Changing a minibinder against a phage tail assembly protein

The target is a phage tail assembly protein from a Rhodobiaceae bacterium.

Target sequence: MPEKAQVPTKAKKTSTTVPLTEPFDLSGNGENKIDKLTIRRPTPGDLRGLSIGNLLQADADTYYEYLPRVLTPALTSEQVVAHVDIADLMSLIKATNEMIEGK

Starting binder sequence: SPEADREVEELMKEYERIGKSDDPDVQEYQEDFEFYYKAYKKSKDPKVKEELLKNLRVAMKIIINLLEELEAEEANQ

This is the structural model for those sequences.
């Protein structure tokens, strides 16, 4: 018998999944294949030390520091630089702008 | 390496101590952590294992940061 329960509002967070035009494999042998990245709405802690203006202006160096904080699967900055195609980076930037500007 | 193996097991102990979260964002990083842990344990390539250790560190740091943010939000109620 289901009970009605209040949905906890602070347990939900917005995210956007970006399918990759250029999937990659962290292992080189197909066992760590990544074909999509999910970017979550940042907390204030995720933005610590970053310029929101630089994020909105698509500053690449800022994104390489920011994305490792908010992507799933979890990646290092070096892995993002080495593996994420420029077209997919632009998709992640677009998703980020939408989340920051009020979505 | 024996140092990397020890760190991975220490990370796994901390992961188990944290326990499963009800927060959807934390849950996704917990899934990432488990995926990378299994891949670490299966790999025979030291170079791949070192990269996976980096992914384990990143996932754990994010899990901890998100839990701290959730606790701070509760303290402000």
């Amino acid at each position: 018998m289901p009970e009605k329960a209040q949905v906890p509002t602070k347990a939900k967070k917005t995210s956007t999944t970006v399918p990759l035009t250029e999937p990659f494999d962290l292992s080189g042998n197909g066992e760590n294949k990544i074909d999509k990245l999910t970017i979550r709405r940042p907390t204030p802690g995720d933005l610590r030390g970053l310029s929101i203006g630089n994020l909105l202006q698509a500053d690449a160096d800022t994104y390489y520091e920011y994305l490792p904080r908010v992507l799933t699967p979890a990646l290092t900055s070096e892995q993002v630089v080495a593996h994420v195609d420029i077209a997919d980076l632009m998709s992640l930037i677009k998703a980020t702008n939408e989340m920051i500007e009020g979505k | 390496s024996p140092e990397a193996d020890r760190e991975v097991e220490e990370l796994m102990k901390e992961y188990e101590r944290i326990g499963k979260s009800d927060d959807p964002d934390v849950q996704e990083y917990q899934e990432d952590f488990e995926f990378y842990y299994k891949a670490y344990k299966k790999s025979k390539d030291p170079k791949v294992k070192e990269e996976l250790l980096k992914n384990l560190r990143v996932a754990m740091k994010i899990i901890i940061n998100l839990l701290e943010e959730l606790e701070a939000e509760e303290a402000n109620q």

All structures and outcomes here are computed predictions, and none has been checked by experiment.

What happens when the binder changes Asp32 to Tyr, Leu66 to Gly and Glu74 to Val? Predicted affinity falls sharply, and the starting design stays the running best. Asp32 hydrogen-bonds to target Thr72 and the Ala74 backbone, Leu66 rests against target Arg40, and Glu74 has no lasting contact. The variant cannot be placed reliably on the target, so no single change can be blamed.

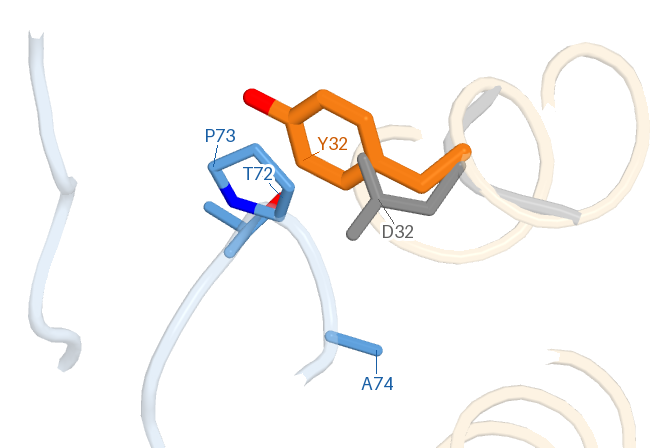
Asp32 to Tyr is overlaid on the earlier pose near target Thr72, Pro73 and Ala74, with the old side chain gray, the new one orange and target residues blue. Each close-up shows one of several predicted models, with close polar atoms joined by dashes; some don't hold up in repeat predictions, and the text doesn't count them.

How does Tyr36 to His, in the binder's second helix, fare? It scores below the running best and is dropped. Tyrosine lies against target Leu26 and Ala74 and hydrogen-bonds to the Ala74 backbone. Histidine only grazes target Asn32, Pro73 and Ala74, and binder Asp32 loses its bond to target Thr72. The smaller ring probably lacks the reach to bridge these loops.

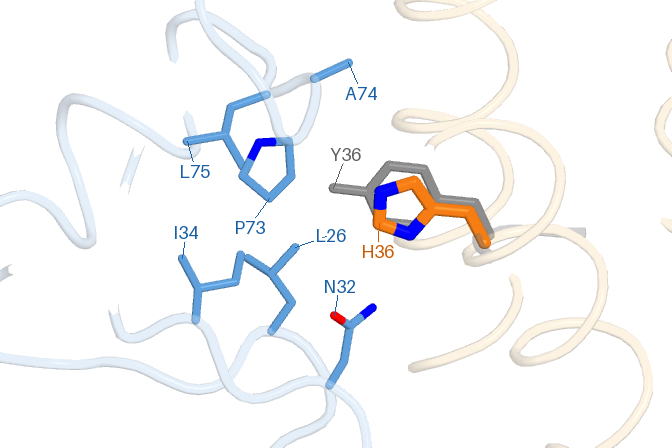
Tyr36 to His is shown near target Leu26, Asn32, Pro73 and Ala74.

What follows from Glu28 to Ala, Lys54 to Gly and Glu69 to Asp? Predicted affinity rises, and all three are carried forward. Binder positions 28 and 54 only brush the target before and after. Glu69 meets target Thr43 and bonds to the Gly45 backbone, whereas the shorter Asp hardly reaches Thr43. Hydrogen bonds to target Arg40 and Thr72 also disappear, so the contacts do not explain the gain.

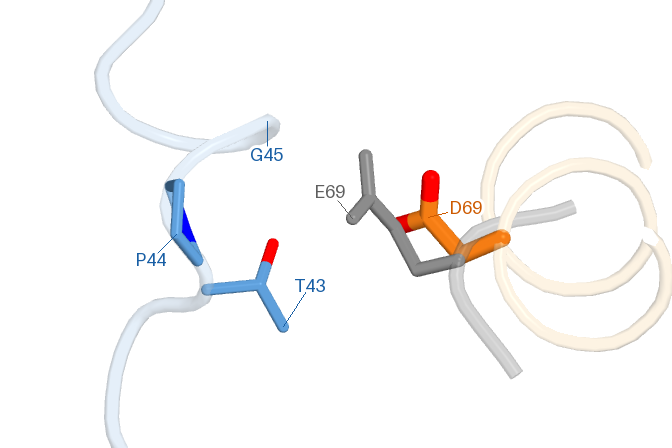
Glu69 to Asp is shown beside target Thr43, Pro44 and Gly45.

How do Ala28 to Trp, Gly54 to Glu and Leu66 to Phe compare? The variant scores far below the running best and is discarded. The old residues lightly touch target Thr72, Thr76 and Arg40, respectively. Larger side chains might crowd these spots, but there is no dependable model of the complex to show it.

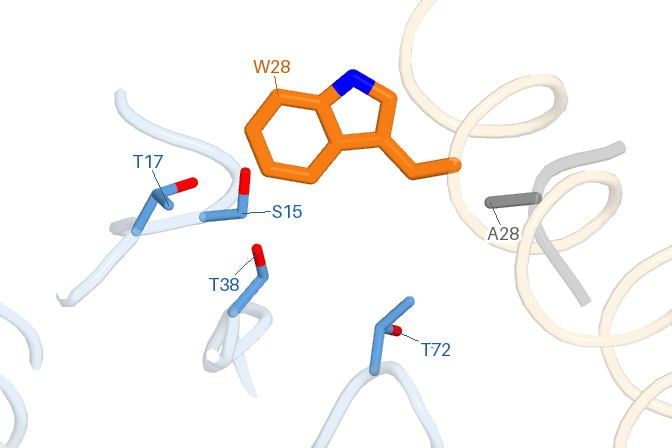
Ala28 to Trp appears with target Ser15, Thr17, Thr38 and Thr72.

What does Asp25 to Phe do in the second helix? It is computed to be favorable and joins the running best. Aspartate lies against target Arg40, and phenylalanine keeps that contact while reaching target Val7, Thr14 and Ser15. Binder Asp32 also regains its bond to target Thr72. A broad ring appears to suit this patch better than a small acid, despite the nearby positive charge.

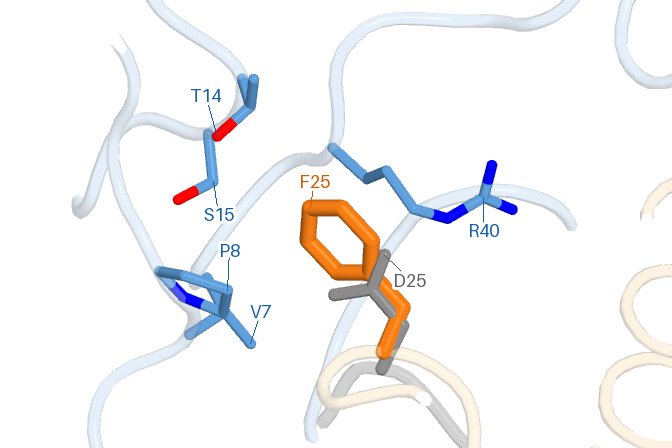
Asp25 to Phe is shown among target Val7, Thr14, Ser15 and Arg40.

What comes of Ala28 to Tyr, Glu31 to Trp and Asn55 to Tyr? Predicted affinity falls steeply, and none is kept. In the running best, target Lys4 bonds to the backbone of Ala28 and forms a salt bridge with Glu31, while Asn55 hydrogen-bonds to target Gln79 and the Ala74 backbone. Bulky rings may disrupt these polar links, though the variant's placement is uncertain.

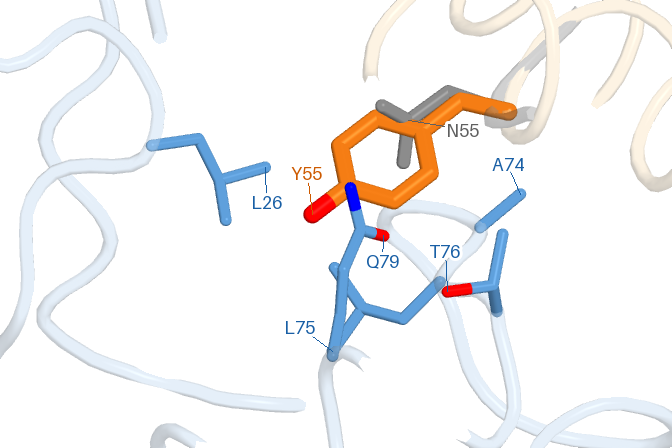
Asn55 to Tyr is overlaid on the earlier pose near target Ala74 and Gln79.

Where do Tyr29 to Gln and Val48 to Ile leave the design? It scores far below the running best, which stands. Tyr29 covers target Leu71, Thr72 and Ala74 and bonds to the Val70 and Leu71 backbone. Glutamine keeps the Leu71 bond and adds one to Thr72, but gives up the ring's packing. Ile48 meets target Ser27 more fully than valine does, while binder Asp32 and Glu51 lose their bonds to target Thr72 and Gln79.

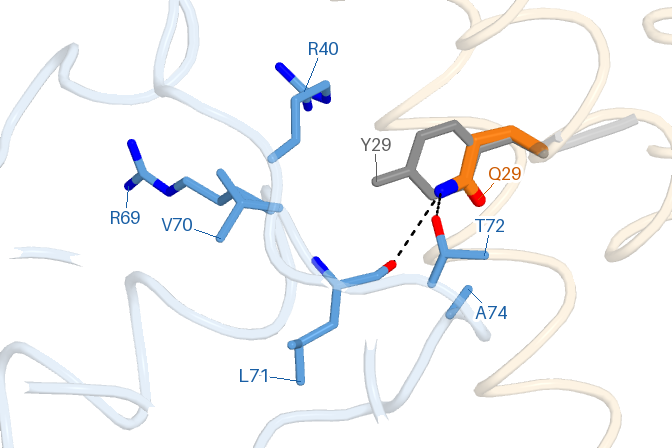
Tyr29 to Gln appears with target Val70, Leu71, Thr72 and Ala74.

What is the effect of Asn55 to Thr, in the third helix? The change is computed to be strongly unfavorable and is dropped. Asparagine's amide links the target's Ala74 backbone and Gln79, whereas threonine merely skims them. Binder Tyr36 also loses its packing against target Ala74. Threonine is polar too, but is probably too short to span the same partners.

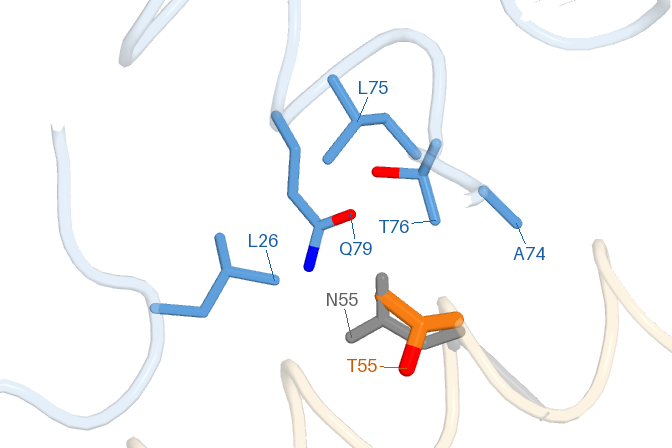
Asn55 to Thr is shown near target Leu26, Ala74, Thr76 and Gln79.

How does Tyr29 to Gln fare alone? Predicted affinity falls a long way, so tyrosine stays for this round. Glutamine again trades the ring's packing and the target Val70 bond for a bond to target Thr72, which binder Asp32 loses. This change is therefore enough to cause a large drop without Val48 to Ile.

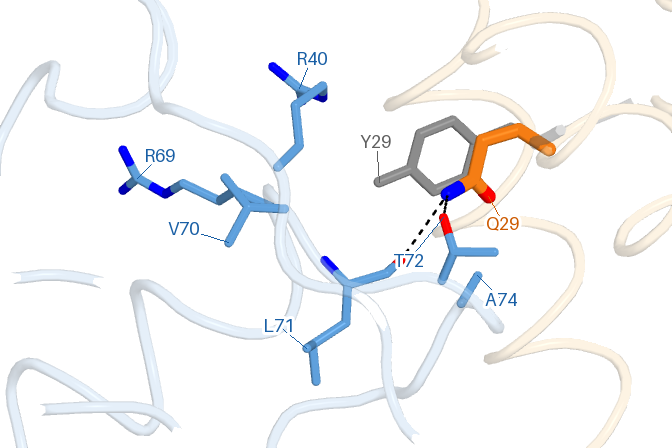
Tyr29 to Gln is shown beside target Val70, Leu71 and Thr72.

What happens with Tyr29 to Gln and Ile62 to Asn together? The pair scores above the running best, and both are carried forward. Gln29 bonds to target Leu71 and Thr72 as before. In the third helix, Asn62 retains isoleucine's contact with target Arg69 and adds a hydrogen bond to the Pro68 backbone. Binder Val58 gains packing against that proline, and Asp32 against target Ala74.

Only Asn62 separates this variant from the previous one, so it earns the credit when Gln29 is present. Its amide plausibly satisfies a backbone carbonyl that isoleucine cannot. Whether it would also help alongside Tyr29 is unknown.

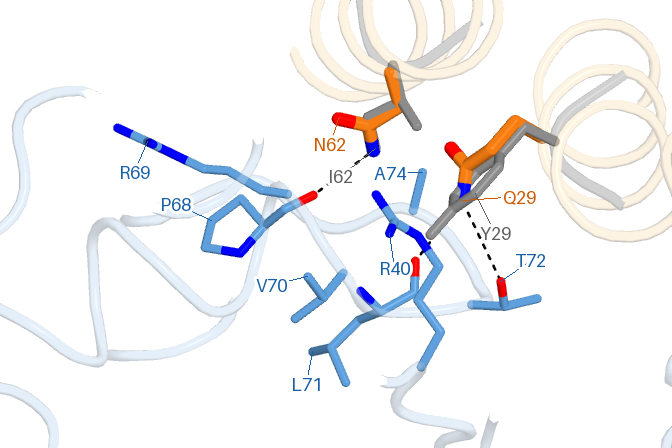
Tyr29 to Gln and Ile62 to Asn appear with target Pro68, Arg69, Leu71 and Thr72.

What results from Phe25 to Tyr, Asp32 to Glu and Glu51 to Arg? The set is computed to be highly unfavorable and is not kept. Phe25 lies over target Thr14, Ser15 and Arg40, Asp32 fits against target Pro73 and Ala74, and Glu51 grazes target Leu26 and Gln79. With no trustworthy structure for the variant, the added hydroxyl, longer acid and reversed charge all remain suspects.

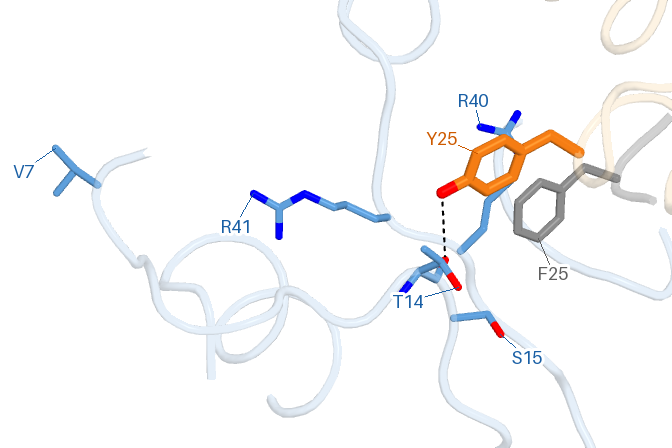
Phe25 to Tyr is shown among target Thr14, Ser15 and Arg40.

How does the design respond to Glu51 to Gln, Asn55 to Trp and Asn62 to Asp? Predicted affinity falls heavily, and the running best is unchanged. Glu51 makes little contact, but the asparagines bond to the target backbone at Ala74 and Pro68. The new contacts are uncertain. Tryptophan may be too large, and a charged aspartate side chain cannot donate a hydrogen bond.

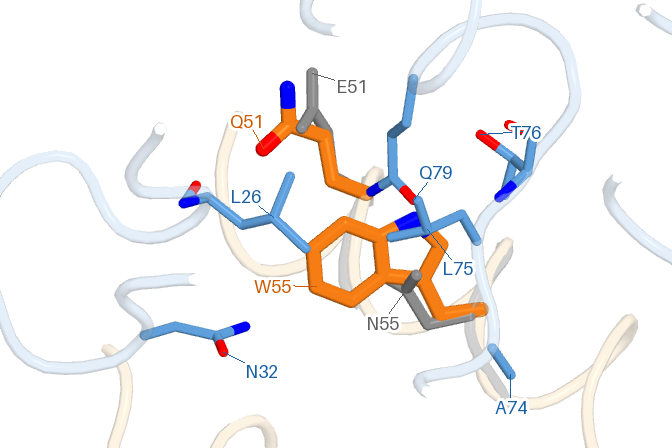
Asn55 to Trp and Glu51 to Gln are overlaid on the earlier pose near target Leu26, Ala74 and Gln79.

What about Met12 to Lys and Lys41 to Gln? Predicted affinity holds about level, and neither is adopted. These positions, in the binder's first and second helices, have no persistent target contact before or after, which probably explains the indifference.

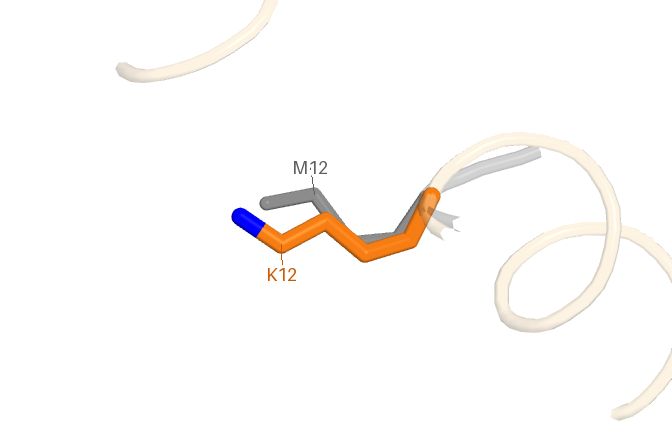
Met12 to Lys is shown with no target residue close enough to draw.

What do Glu51 to Phe, Val58 to His and Ala59 to Asp bring? Together they score far below the running best and are set aside. Val58 nestles against target Pro68, Leu75 and Thr76, while Ala59 just reaches target Ala74 and Glu51 remains peripheral. A polar ring and a new charge may fit poorly here, but the variant has no reliable placement to confirm this.

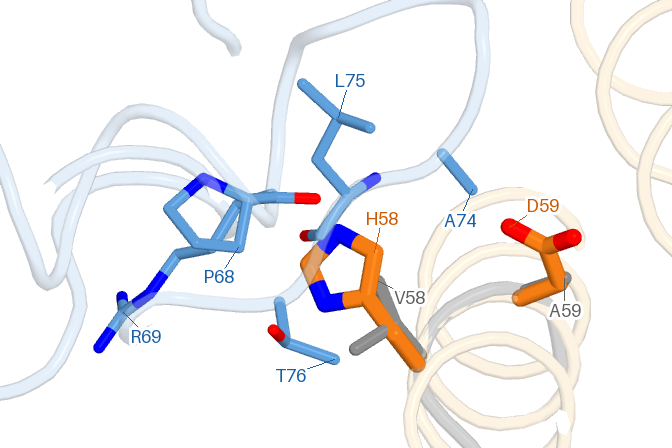
Val58 to His and Ala59 to Asp are overlaid on the earlier pose near target Pro68, Ala74, Leu75 and Thr76.

How does Ala59 to Leu turn out? It is computed to be very unfavorable, so alanine stays. Leucine turns a glancing contact with target Ala74 into firm packing, and binder Asp69 gains a salt bridge to target Arg48. However, Gln29 loses its bonds to target Leu71 and Thr72, and Phe25 slips off target Ser15. The extra bulk may push the second helix out of position.

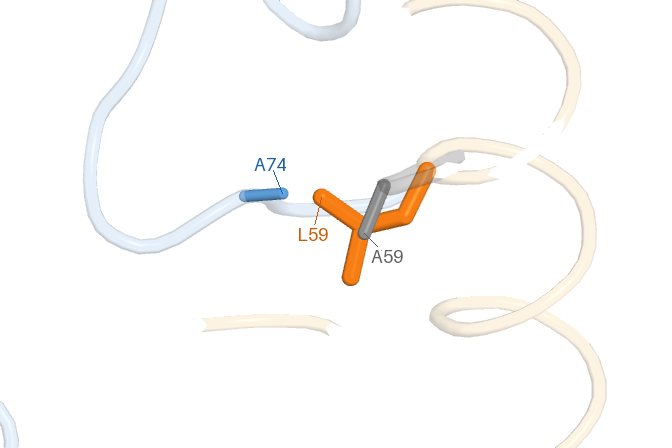
Ala59 to Leu is shown beside target Ala74.

What does Asn55 to Tyr do by itself? Predicted affinity falls sharply, and asparagine is retained. The change removes the amide that bonds to target Ala74 and Gln79, and the variant cannot be positioned with confidence. Taken with the threonine result, this suggests that the site needs asparagine's particular length and bonding geometry.

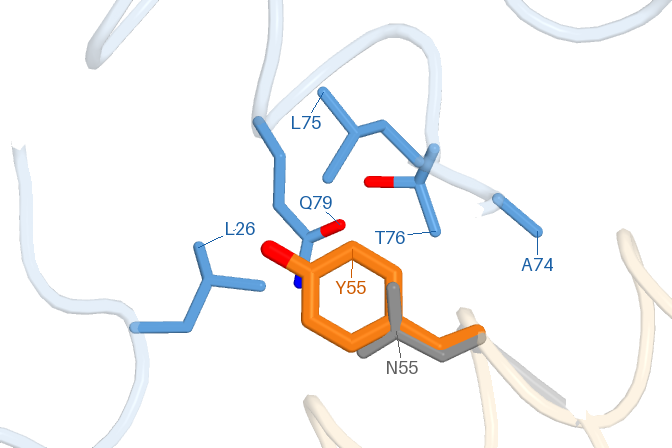
Asn55 to Tyr is overlaid on the earlier pose near target Ala74, Thr76 and Gln79.

The overall best carries Asp25 to Phe, Glu28 to Ala, Tyr29 to Gln, Lys54 to Gly, Ile62 to Asn and Glu69 to Asp. It scores far above the starting design, and its interface is predicted with confidence.

Final binder sequence: SPEADREVEELMKEYERIGKSDDPFVQAQQEDFEFYYKAYKKSKDPKVKEELLGNLRVAMKNIINLLEDLEAEEANQ

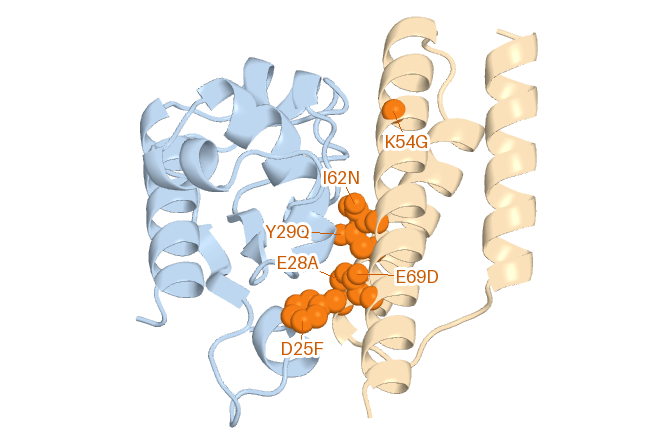
The whole final complex shows the target in pale blue and the binder in pale orange, with side chains that differ from the start as orange spheres.

The predictions favor a binder that hydrogen-bonds to the target backbone between Pro68 and Ala74. Binder Asp32, Tyr36 and Asn55 converge on target Ala74, while Gln29 and Asn62 reach target Leu71 and Pro68, with Gln29 favored only alongside Asn62. Around these bonds, the preferred design has an aromatic ring at position 25 against target Thr14, Ser15 and Arg40, a compact nonpolar side chain at 58 and a small one at 59. The predictions argue against shortening Tyr36, replacing Asn55 or enlarging Ala59, even when a larger side chain gains local contact.